The starting design is a 122-residue nanobody modelled against a largely helical surface of the exonuclease VII small subunit from Thermotogae.

Target sequence: MLPQDINELDLKGFKDFLETLTEEEMKELRFSEAMLLVEKISDLFDSMRDEIDIEDAIELYERGMELLMLCREKLAVVQNKKAEIDKKYHDLMNG

Starting nanobody: QWQLVESGGGLVQAGGSLRLSCTASGFEYPIFFMGWYRQTAGNEREWVAFILGESELFYADSVKGRFTISRDNAKNTVYLQMNSLKPEDTAVYYCATSEFRRFSGGPRTIYWGQGTPVTVSS

In silico complex, binder last:
Amino acid sequence: MLPQDINELDLKGFKDFLETLTEEEMKELRFSEAMLLVEKISDLFDSMRDEIDIEDAIELYERGMELLMLCREKLAVVQNKKAEIDKKYHDLMNG
Amino acid sequence: QWQLVESGGGLVQAGGSLRLSCTASGFEYPIFFMGWYRQTAGNEREWVAFILGESELFYADSVKGRFTISRDNAKNTVYLQMNSLKPEDTAVYYCATSEFRRFSGGPRTIYWGQGTPVTVSS
Repeated sequence: MLPQDINELDLKGFKDFLETLTEEEMKELRFSEAMLLVEKISDLFDSMRDEIDIEDAIELYERGMELLMLCREKLAVVQNKKAEIDKKYHDLMNG
Repeated sequence: QWQLVESGGGLVQAGGSLRLSCTASGFEYPIFFMGWYRQTAGNEREWVAFILGESELFYADSVKGRFTISRDNAKNTVYLQMNSLKPEDTAVYYCATSEFRRFSGGPRTIYWGQGTPVTVSS
């Protein structure tokens, strides 16, 4: 899903990549892939703070928020799945 | 109905200070940035200072070191502390905000306050 050279992309290259990413593709990202994109956004803010145009900063920030919300949803699913597995194991051992 | 309630502004001598505030309420979706533009007669609005989220601060070069933007997250209120004011800072100041945009990529809607006149006399 993610390009092999994502960490090497400059601002323009990363913006172009983000523009190609559909909502469906975003939802299919693994937690680690989504966090990698969040880290890339953070690195661009840090490295280009004085050079980044306000419109680009707004766009990148919004994309980061979307990725973090998806990460939070993925964590909630994992927690629910663990609870289901724990219950099934308990029921089996007592049944 | 959404509201942006601005306050502050007025007339001040060069070298003086003013504090602007803007409170956002009534938006259907979370807002993700708040900040200020300003406009002089006959010119386009120019951005001044912004907060993205809770803590990412941006300042135009012309105000850096003199203006400080801050946010009260509990109240959805942004403040612009304007120090060492110059006659060149004379403008109408507009609070600006936007709601969280969905992935479908529709155009960003910017919501504007009514505008707060600031006059800096020499």

Numbering is sequential along each chain and follows no antibody scheme. All structures and binding effects described here are computed, and none is measured.

In the nanobody's CDR1, Phe32 lies against target Ile58, Tyr61, Glu62 and Met65, and Phe33 also meets Ile58. CDR2 and framework Trp47 cover target Phe45, Ile54, Ala57, Ile58 and Tyr61, while framework Lys64 pairs with target Asp50. In CDR3, Phe100 rests on the target helix from Glu62 to Met69, Phe103 reaches target Glu23, Met26, Glu66 and Leu70, and Arg108 forms salt bridges with target Glu59 and Glu62.

Each trial makes substitutions in the baseline, the best nanobody so far, beginning with this one.

## Trial 1: E99H/R108Y

Q: What happens when E99H/R108Y replaces two charged CDR3 side chains with rings?

A: The variant ranks lower, and the baseline stays. Binder Glu99 only grazes target Glu62, whereas Arg108 lies on target Ile58 and pairs with Glu59 and Glu62. Tyrosine cannot supply that positive charge, which may be the cost. The variant has no reliable modelled position, so its contacts are unknown.

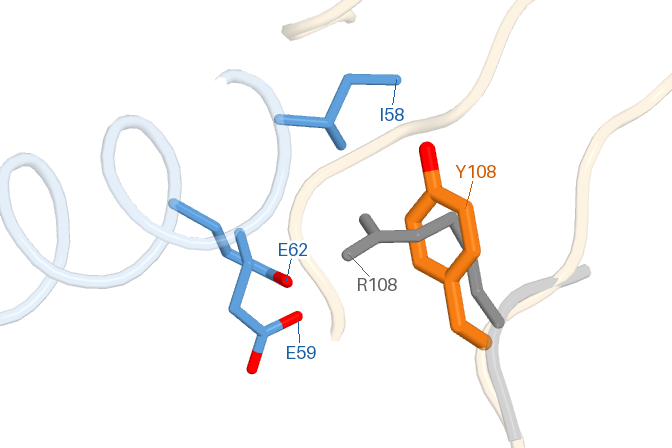
R108Y is laid onto the baseline's pose, with the old side chain gray, the new one orange, and target Ile58, Glu59 and Glu62 blue. Here and below, any dashes link polar atoms that lie close in one sampled model; the discussion ignores those that don't recur across predictions.

## Trial 2: R101V/G105R

Q: How does R101V/G105R, which removes one CDR3 arginine and adds another, fare?

A: It comes out far ahead in the prediction and becomes the baseline. Binder Arg101 only brushes target Glu62 and Glu66, and Val101 is similarly peripheral. Gly105 has no consistent partner, but Arg105 lies against target Arg63 and forms a salt bridge with Glu66.

That pairing plausibly outweighs repulsion from Arg63, although the substitutions are not tested separately. The gain comes even though binder Phe32 leaves target Ile58 and Glu62, and binder Phe58 leaves target Ile54.

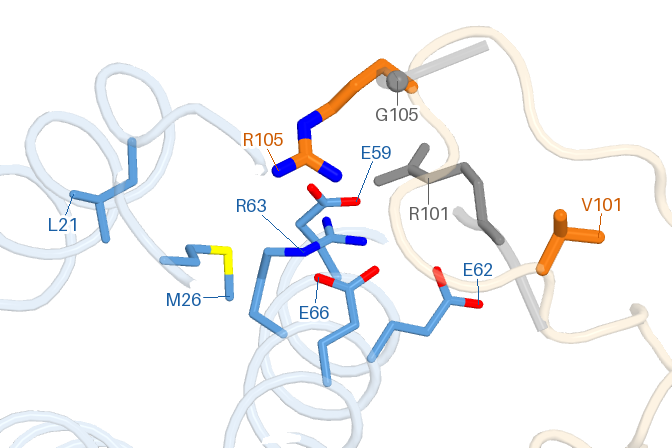
G105R and R101V are shown with target residues including Glu62, Arg63 and Glu66.

## Trial 3: F32V/F58I

Q: What follows when F32V/F58I swaps rings in CDR1 and CDR2 for branched side chains?

A: The design falls far behind in the prediction. Binder Phe32 contacts target Tyr61 and Met65, while Val32 contacts Tyr61 and Glu62. Binder Phe58 rests on target Arg49 and Ala57, while the isoleucine meets Ile54 instead. Elsewhere, binder Gly53 gains a backbone hydrogen bond to target Tyr61, and binder Phe103 stops packing against Glu66. The smaller side chains may cover this surface less well.

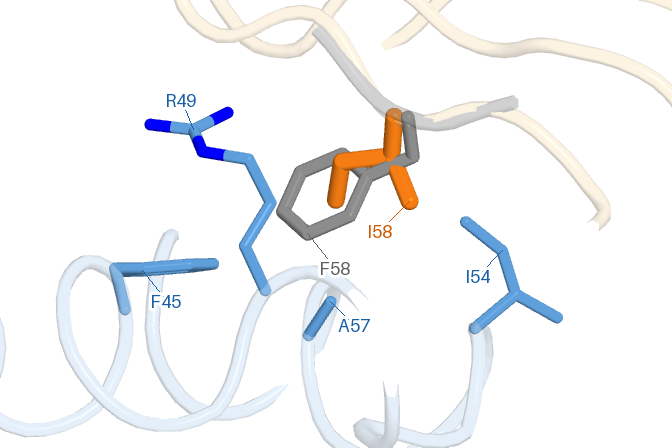
F58I is shown with target Phe45, Arg49, Ile54 and Ala57.

## Trial 4: F100W/R105L

Q: Where does the CDR3 pair F100W/R105L rank?

A: Far lower than the baseline. Binder Phe100 sits among target Glu62, Met65, Glu66 and Met69, where tryptophan may be too bulky. Leucine at 105 cannot reproduce arginine's salt bridge to target Glu66. Either could matter, but the variant cannot be placed with confidence, so both explanations rest on the old contacts.

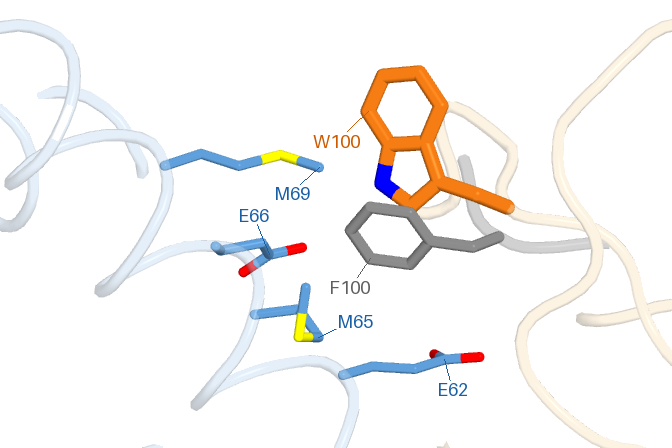
F100W is laid onto the baseline's pose beside target Glu62, Met65, Glu66 and Met69.

## Trial 5: F32V/L57P

Q: What does F32V/L57P do across CDR1 and CDR2?

A: It comes out behind in the prediction. Binder Val32 keeps target Tyr61 but gives up Met65. Pro57 preserves the backbone hydrogen bond that Leu57 makes to target Arg49, yet its binder neighbours Glu56 and Phe58 lose target Phe45 and Ala57, respectively. The salt bridge from binder Arg108 to target Glu59 also goes. Proline may be reshaping CDR2, though its effect cannot be separated from valine's.

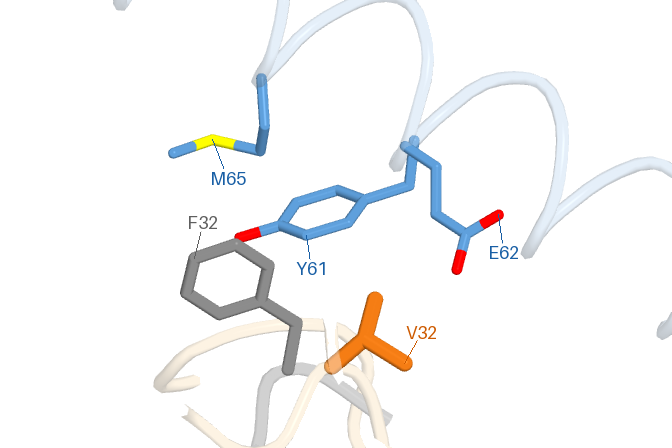
F32V is shown with target Tyr61, Glu62 and Met65.

## Trial 6: F32I/F33H

Q: What happens when F32I/F33H replaces adjacent CDR1 phenylalanines?

A: This variant ranks higher, and both substitutions join R101V/G105R in the baseline. Binder Ile32 keeps target Tyr61 and loses Met65. His33 gives up phenylalanine's contact with target Ile54, stays on Ile58 and adds a hydrogen bond to Glu62. Binder Phe50 also gains target Ile58, and binder Phe58 regains Ile54.

A polar ring seems suited to this border between hydrophobic and acidic surface, though Ile32 may share the credit.

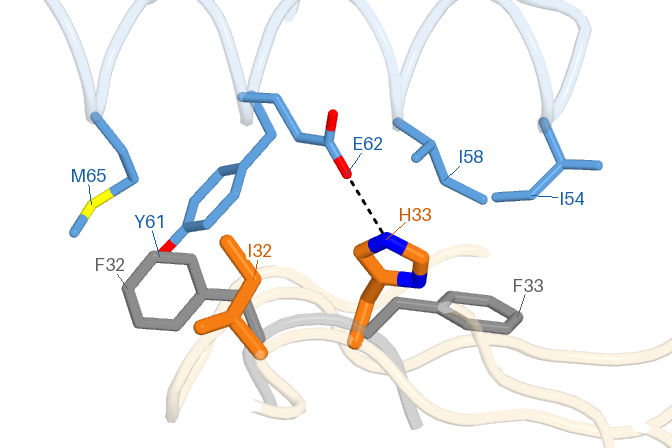
F32I and F33H are shown with target Ile54, Ile58, Tyr61, Glu62 and Met65.

## Trial 7: F58M/R105L

Q: How does F58M/R105L, in CDR2 and CDR3, compare with the baseline?

A: It ranks much lower. Binder Phe58 now spans target Phe45, Arg49, Ile52, Ile54 and Ala57, of which methionine keeps only Ile54. Binder Leu105 loses the salt bridge to target Glu66 and just skims Leu21 and Arg63. Packing around target Phe45 and Tyr61 also shifts between binder residues. Losing a broad ring and a charge pair together probably accounts for the drop.

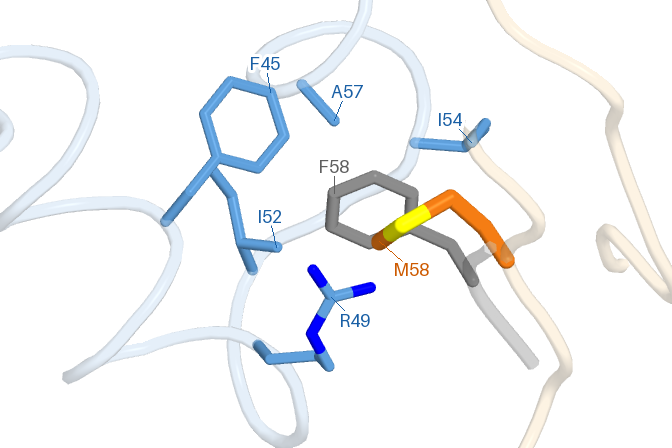
F58M is shown with target Phe45, Arg49, Ile52, Ile54 and Ala57.

## Trial 8: H33E/F100Y

Q: What comes of H33E/F100Y, an acid in CDR1 and a hydroxyl in CDR3?

A: The prediction puts it behind. Binder Glu33 still touches target Ile58, but replaces histidine's hydrogen bond to Glu62 with a nearby like charge. Binder Tyr100 gains a hydrogen bond to target Glu66 and loses Met69, while binder Phe103 picks up Met69 and leaves Lys27. Repulsion between the glutamates is a likely contributor.

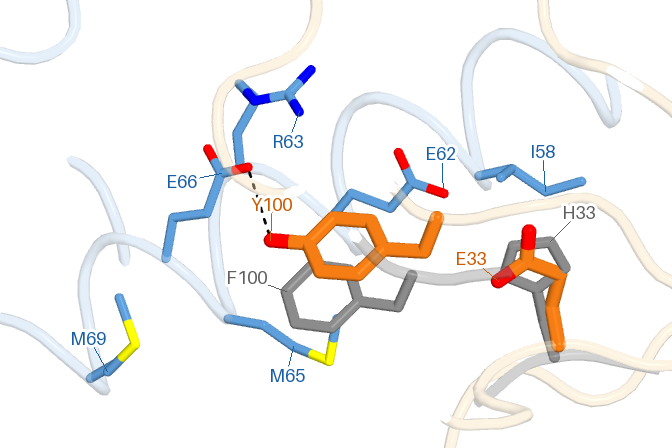
F100Y and H33E are shown with target residues including Ile58, Glu62, Glu66 and Met69.

## Trial 9: G53F/F100Y

Q: How does the design respond to G53F/F100Y, in CDR2 and CDR3?

A: It lands far behind in the prediction. Binder Gly53 hardly meets target Tyr61, whereas Phe53 lies against Tyr61, Glu62 and Met65. Binder Tyr100 keeps target Glu62 and Met69 but loses Met65 and Glu66, and the baseline's salt bridge from binder Arg102 to target Glu73 disappears. The added ring may displace CDR3, gaining local contact at a cost elsewhere.

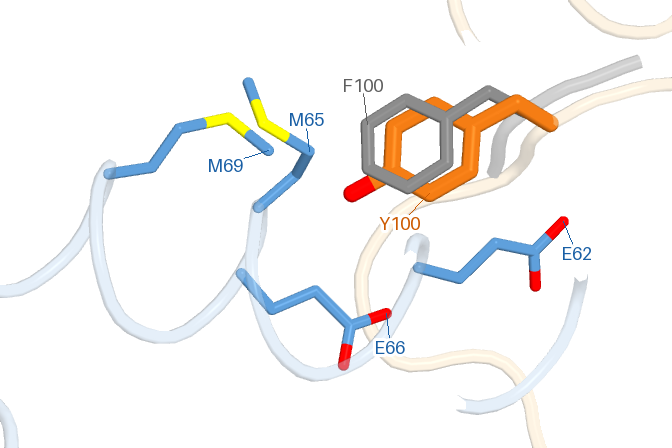
F100Y is shown with target Glu62, Met65, Glu66 and Met69.

## Trial 10: R102K/F103I

Q: What is the effect of R102K/F103I in CDR3?

A: The variant ranks far lower. Binder Arg102 lies on target Met69 and pairs with Glu73, while lysine only brushes Arg63 and Glu66. Binder Ile103 retains target Glu23 and Glu66, including a backbone hydrogen bond to the latter, but lacks phenylalanine's reach to Met26, Lys27 and Leu70. Keeping charge and hydrophobicity is apparently not enough when the shapes change.

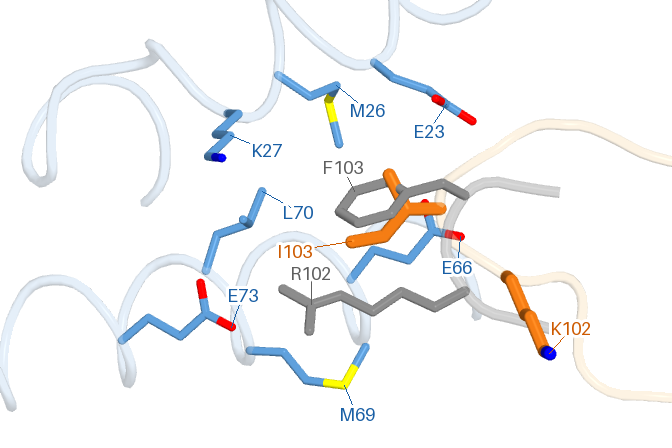
F103I and R102K are shown with target residues including Met26, Lys27, Met69, Leu70 and Glu73.

## Trial 11: E54D/R102N

Q: What happens when E54D/R102N shortens side chains in CDR2 and CDR3?

A: It trails by a wide margin in the prediction. Binder residue 54 makes only glancing contact with target Tyr61 as either acid. Binder Asn102 stays on target Met69 but has no salt bridge to Glu73. That is the clearest change at the interface and suggests the pairing matters, although E54D may contribute.

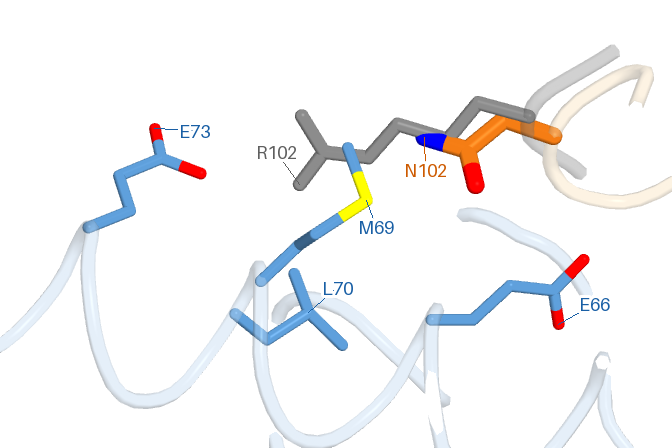
R102N is shown with target Glu66, Met69, Leu70 and Glu73.

## Trial 12: H33F/L52I

Q: Where does H33F/L52I, in CDR1 and CDR2, place?

A: It ranks below the baseline. Binder Phe33 keeps target Ile58 but cannot make histidine's hydrogen bond to Glu62, which binder Ile32 now touches. Isoleucine at binder position 52 meets target Ala57, Ile58 and Tyr61, just as leucine does. The result fits a useful role for the hydrogen bond, though altered branching at 52 could also matter.

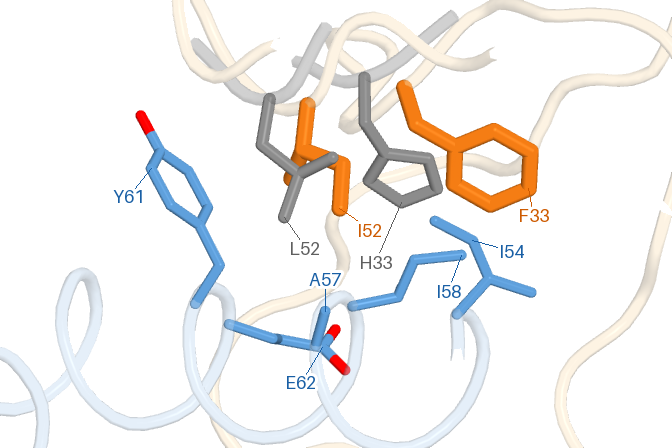
L52I and H33F are shown with target Ile54, Ala57, Ile58, Tyr61 and Glu62.

## Trial 13: L57P/R102P

Q: What follows when L57P/R102P puts prolines into CDR2 and CDR3?

A: The design ranks much lower. Binder Pro57 keeps the backbone hydrogen bond to target Arg49, but neighbouring Glu56 comes away from target Phe45 and Tyr61. Binder Pro102 touches target Met69 without arginine's link to Glu73. The missing charge pair and the constrained backbones may both contribute.

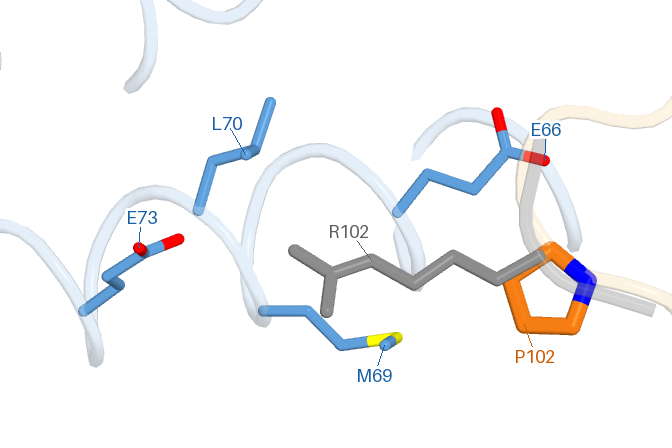
R102P is shown with target Glu66, Met69, Leu70 and Glu73.

## Trial 14: L52I/R105Y

Q: How does L52I/R105Y, in CDR2 and CDR3, fare?

A: It comes out behind in the prediction. Binder Ile52 again keeps leucine's partners. Tyr105 only grazes target Leu21, Met26 and Arg63, and binder Arg102 takes up a salt bridge to Glu66 in place of Arg105. Binder His33 loses its hydrogen bond, while Phe100 and Phe103 lose target Glu66 and Met26, respectively. The replacement salt bridge seems not to offset these losses.

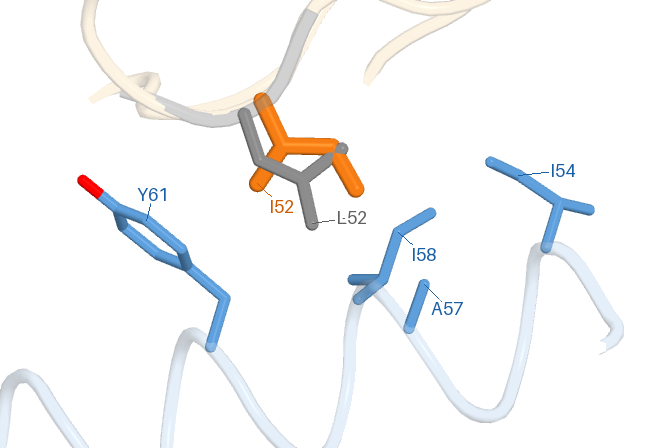
L52I is shown with target Ile54, Ala57, Ile58 and Tyr61.

## Trial 15: E56R/R102P

Q: What does E56R/R102P, a CDR2 charge reversal with a CDR3 proline, produce?

A: A design that ranks lower. Binder Arg56 still lies on target Phe45 and Tyr61 but lacks glutamate's salt bridge to Arg49. Binder Leu57 and Phe58 also lose Arg49, and Phe58 leaves target Ile52. Pro102 again keeps target Met69 without Glu73. The lost charge pairs are a plausible cause, but the contacts do not explain why the drop is smaller than with L57P/R102P.

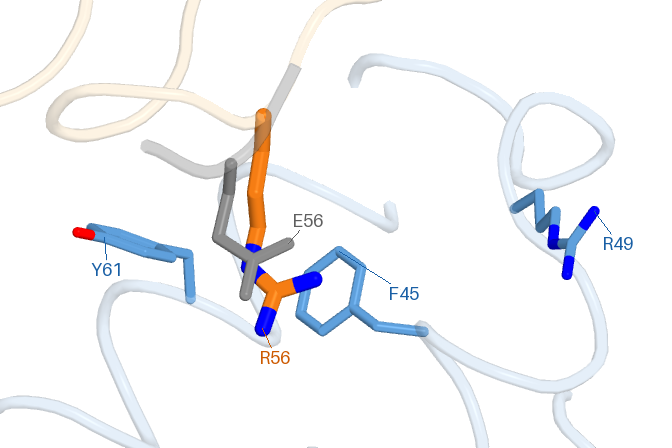
E56R is shown with target Phe45, Arg49 and Tyr61.

## Trial 16: F103R/R108L

Q: What happens when F103R/R108L moves a positive charge within CDR3?

A: The prediction leaves it far behind. In the baseline, binder Phe103 spreads over target Glu23, Met26, Lys27, Glu66 and Leu70, and binder Arg108 pairs with Glu59 and Glu62. The substitutions would put a charge on a partly hydrophobic patch and remove one from an acidic patch. This remains an inference, since the variant has no dependable modelled placement.

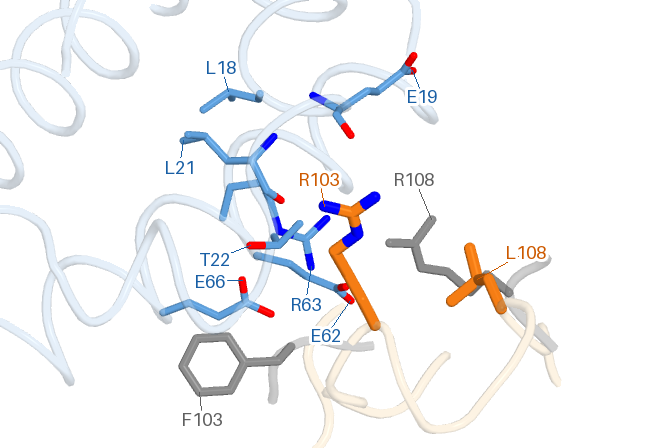
F103R and R108L are laid onto the baseline's pose near target residues including Leu21, Glu62, Arg63 and Glu66.

## The resulting design

The best design overall comes from trial 6 and carries F32I/F33H/R101V/G105R. It ranks far higher than the start, and its interface is predicted with moderate confidence.

Final sequence: QWQLVESGGGLVQAGGSLRLSCTASGFEYPIIHMGWYRQTAGNEREWVAFILGESELFYADSVKGRFTISRDNAKNTVYLQMNSLKPEDTAVYYCATSEFVRFSRGPRTIYWGQGTPVTVSS

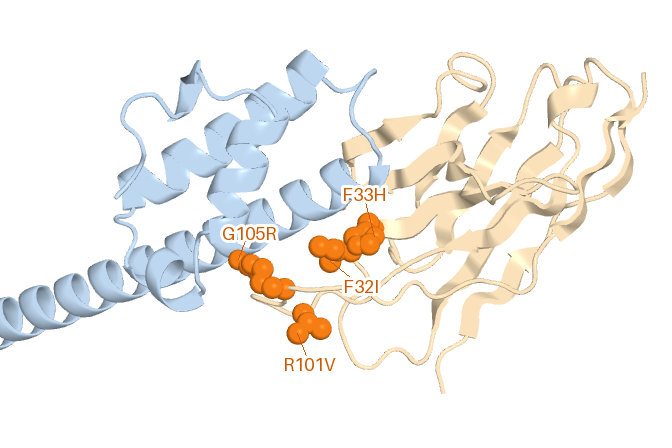
The whole final complex shows the target in pale blue and the binder in pale orange, with side chains that differ from the start as orange spheres.

## What the predictions favor

Because substitutions come in pairs, the preferences at single positions are inferred. Along the target's acidic helix, the predictions favor binder arginines: Arg108 facing Glu59 and Glu62, Arg105 facing Glu66, and Arg102 facing Glu73. They also favor phenylalanine at binder positions 100, over target Met65 and Met69, and 103, over target Met26 and Leu70.

Around target Ile54, Ala57, Ile58 and Tyr61, the best design supplies hydrophobic cover from Ile32, Trp47, Phe50, Leu52 and the broad ring of Phe58. At the edges it uses polar partners, with binder His33 meeting target Glu62, Glu56 meeting Arg49, and Lys64 meeting Asp50. Binder positions 47, 50 and 64 are never varied.

The predictions disfavor variants that replace the interface arginines, even with lysine at 102, or that give up the rings at 58 and 103. They also count against an acid at 33, a positive charge at 56, extra bulk at 53 or 100, and proline at 57 or 102.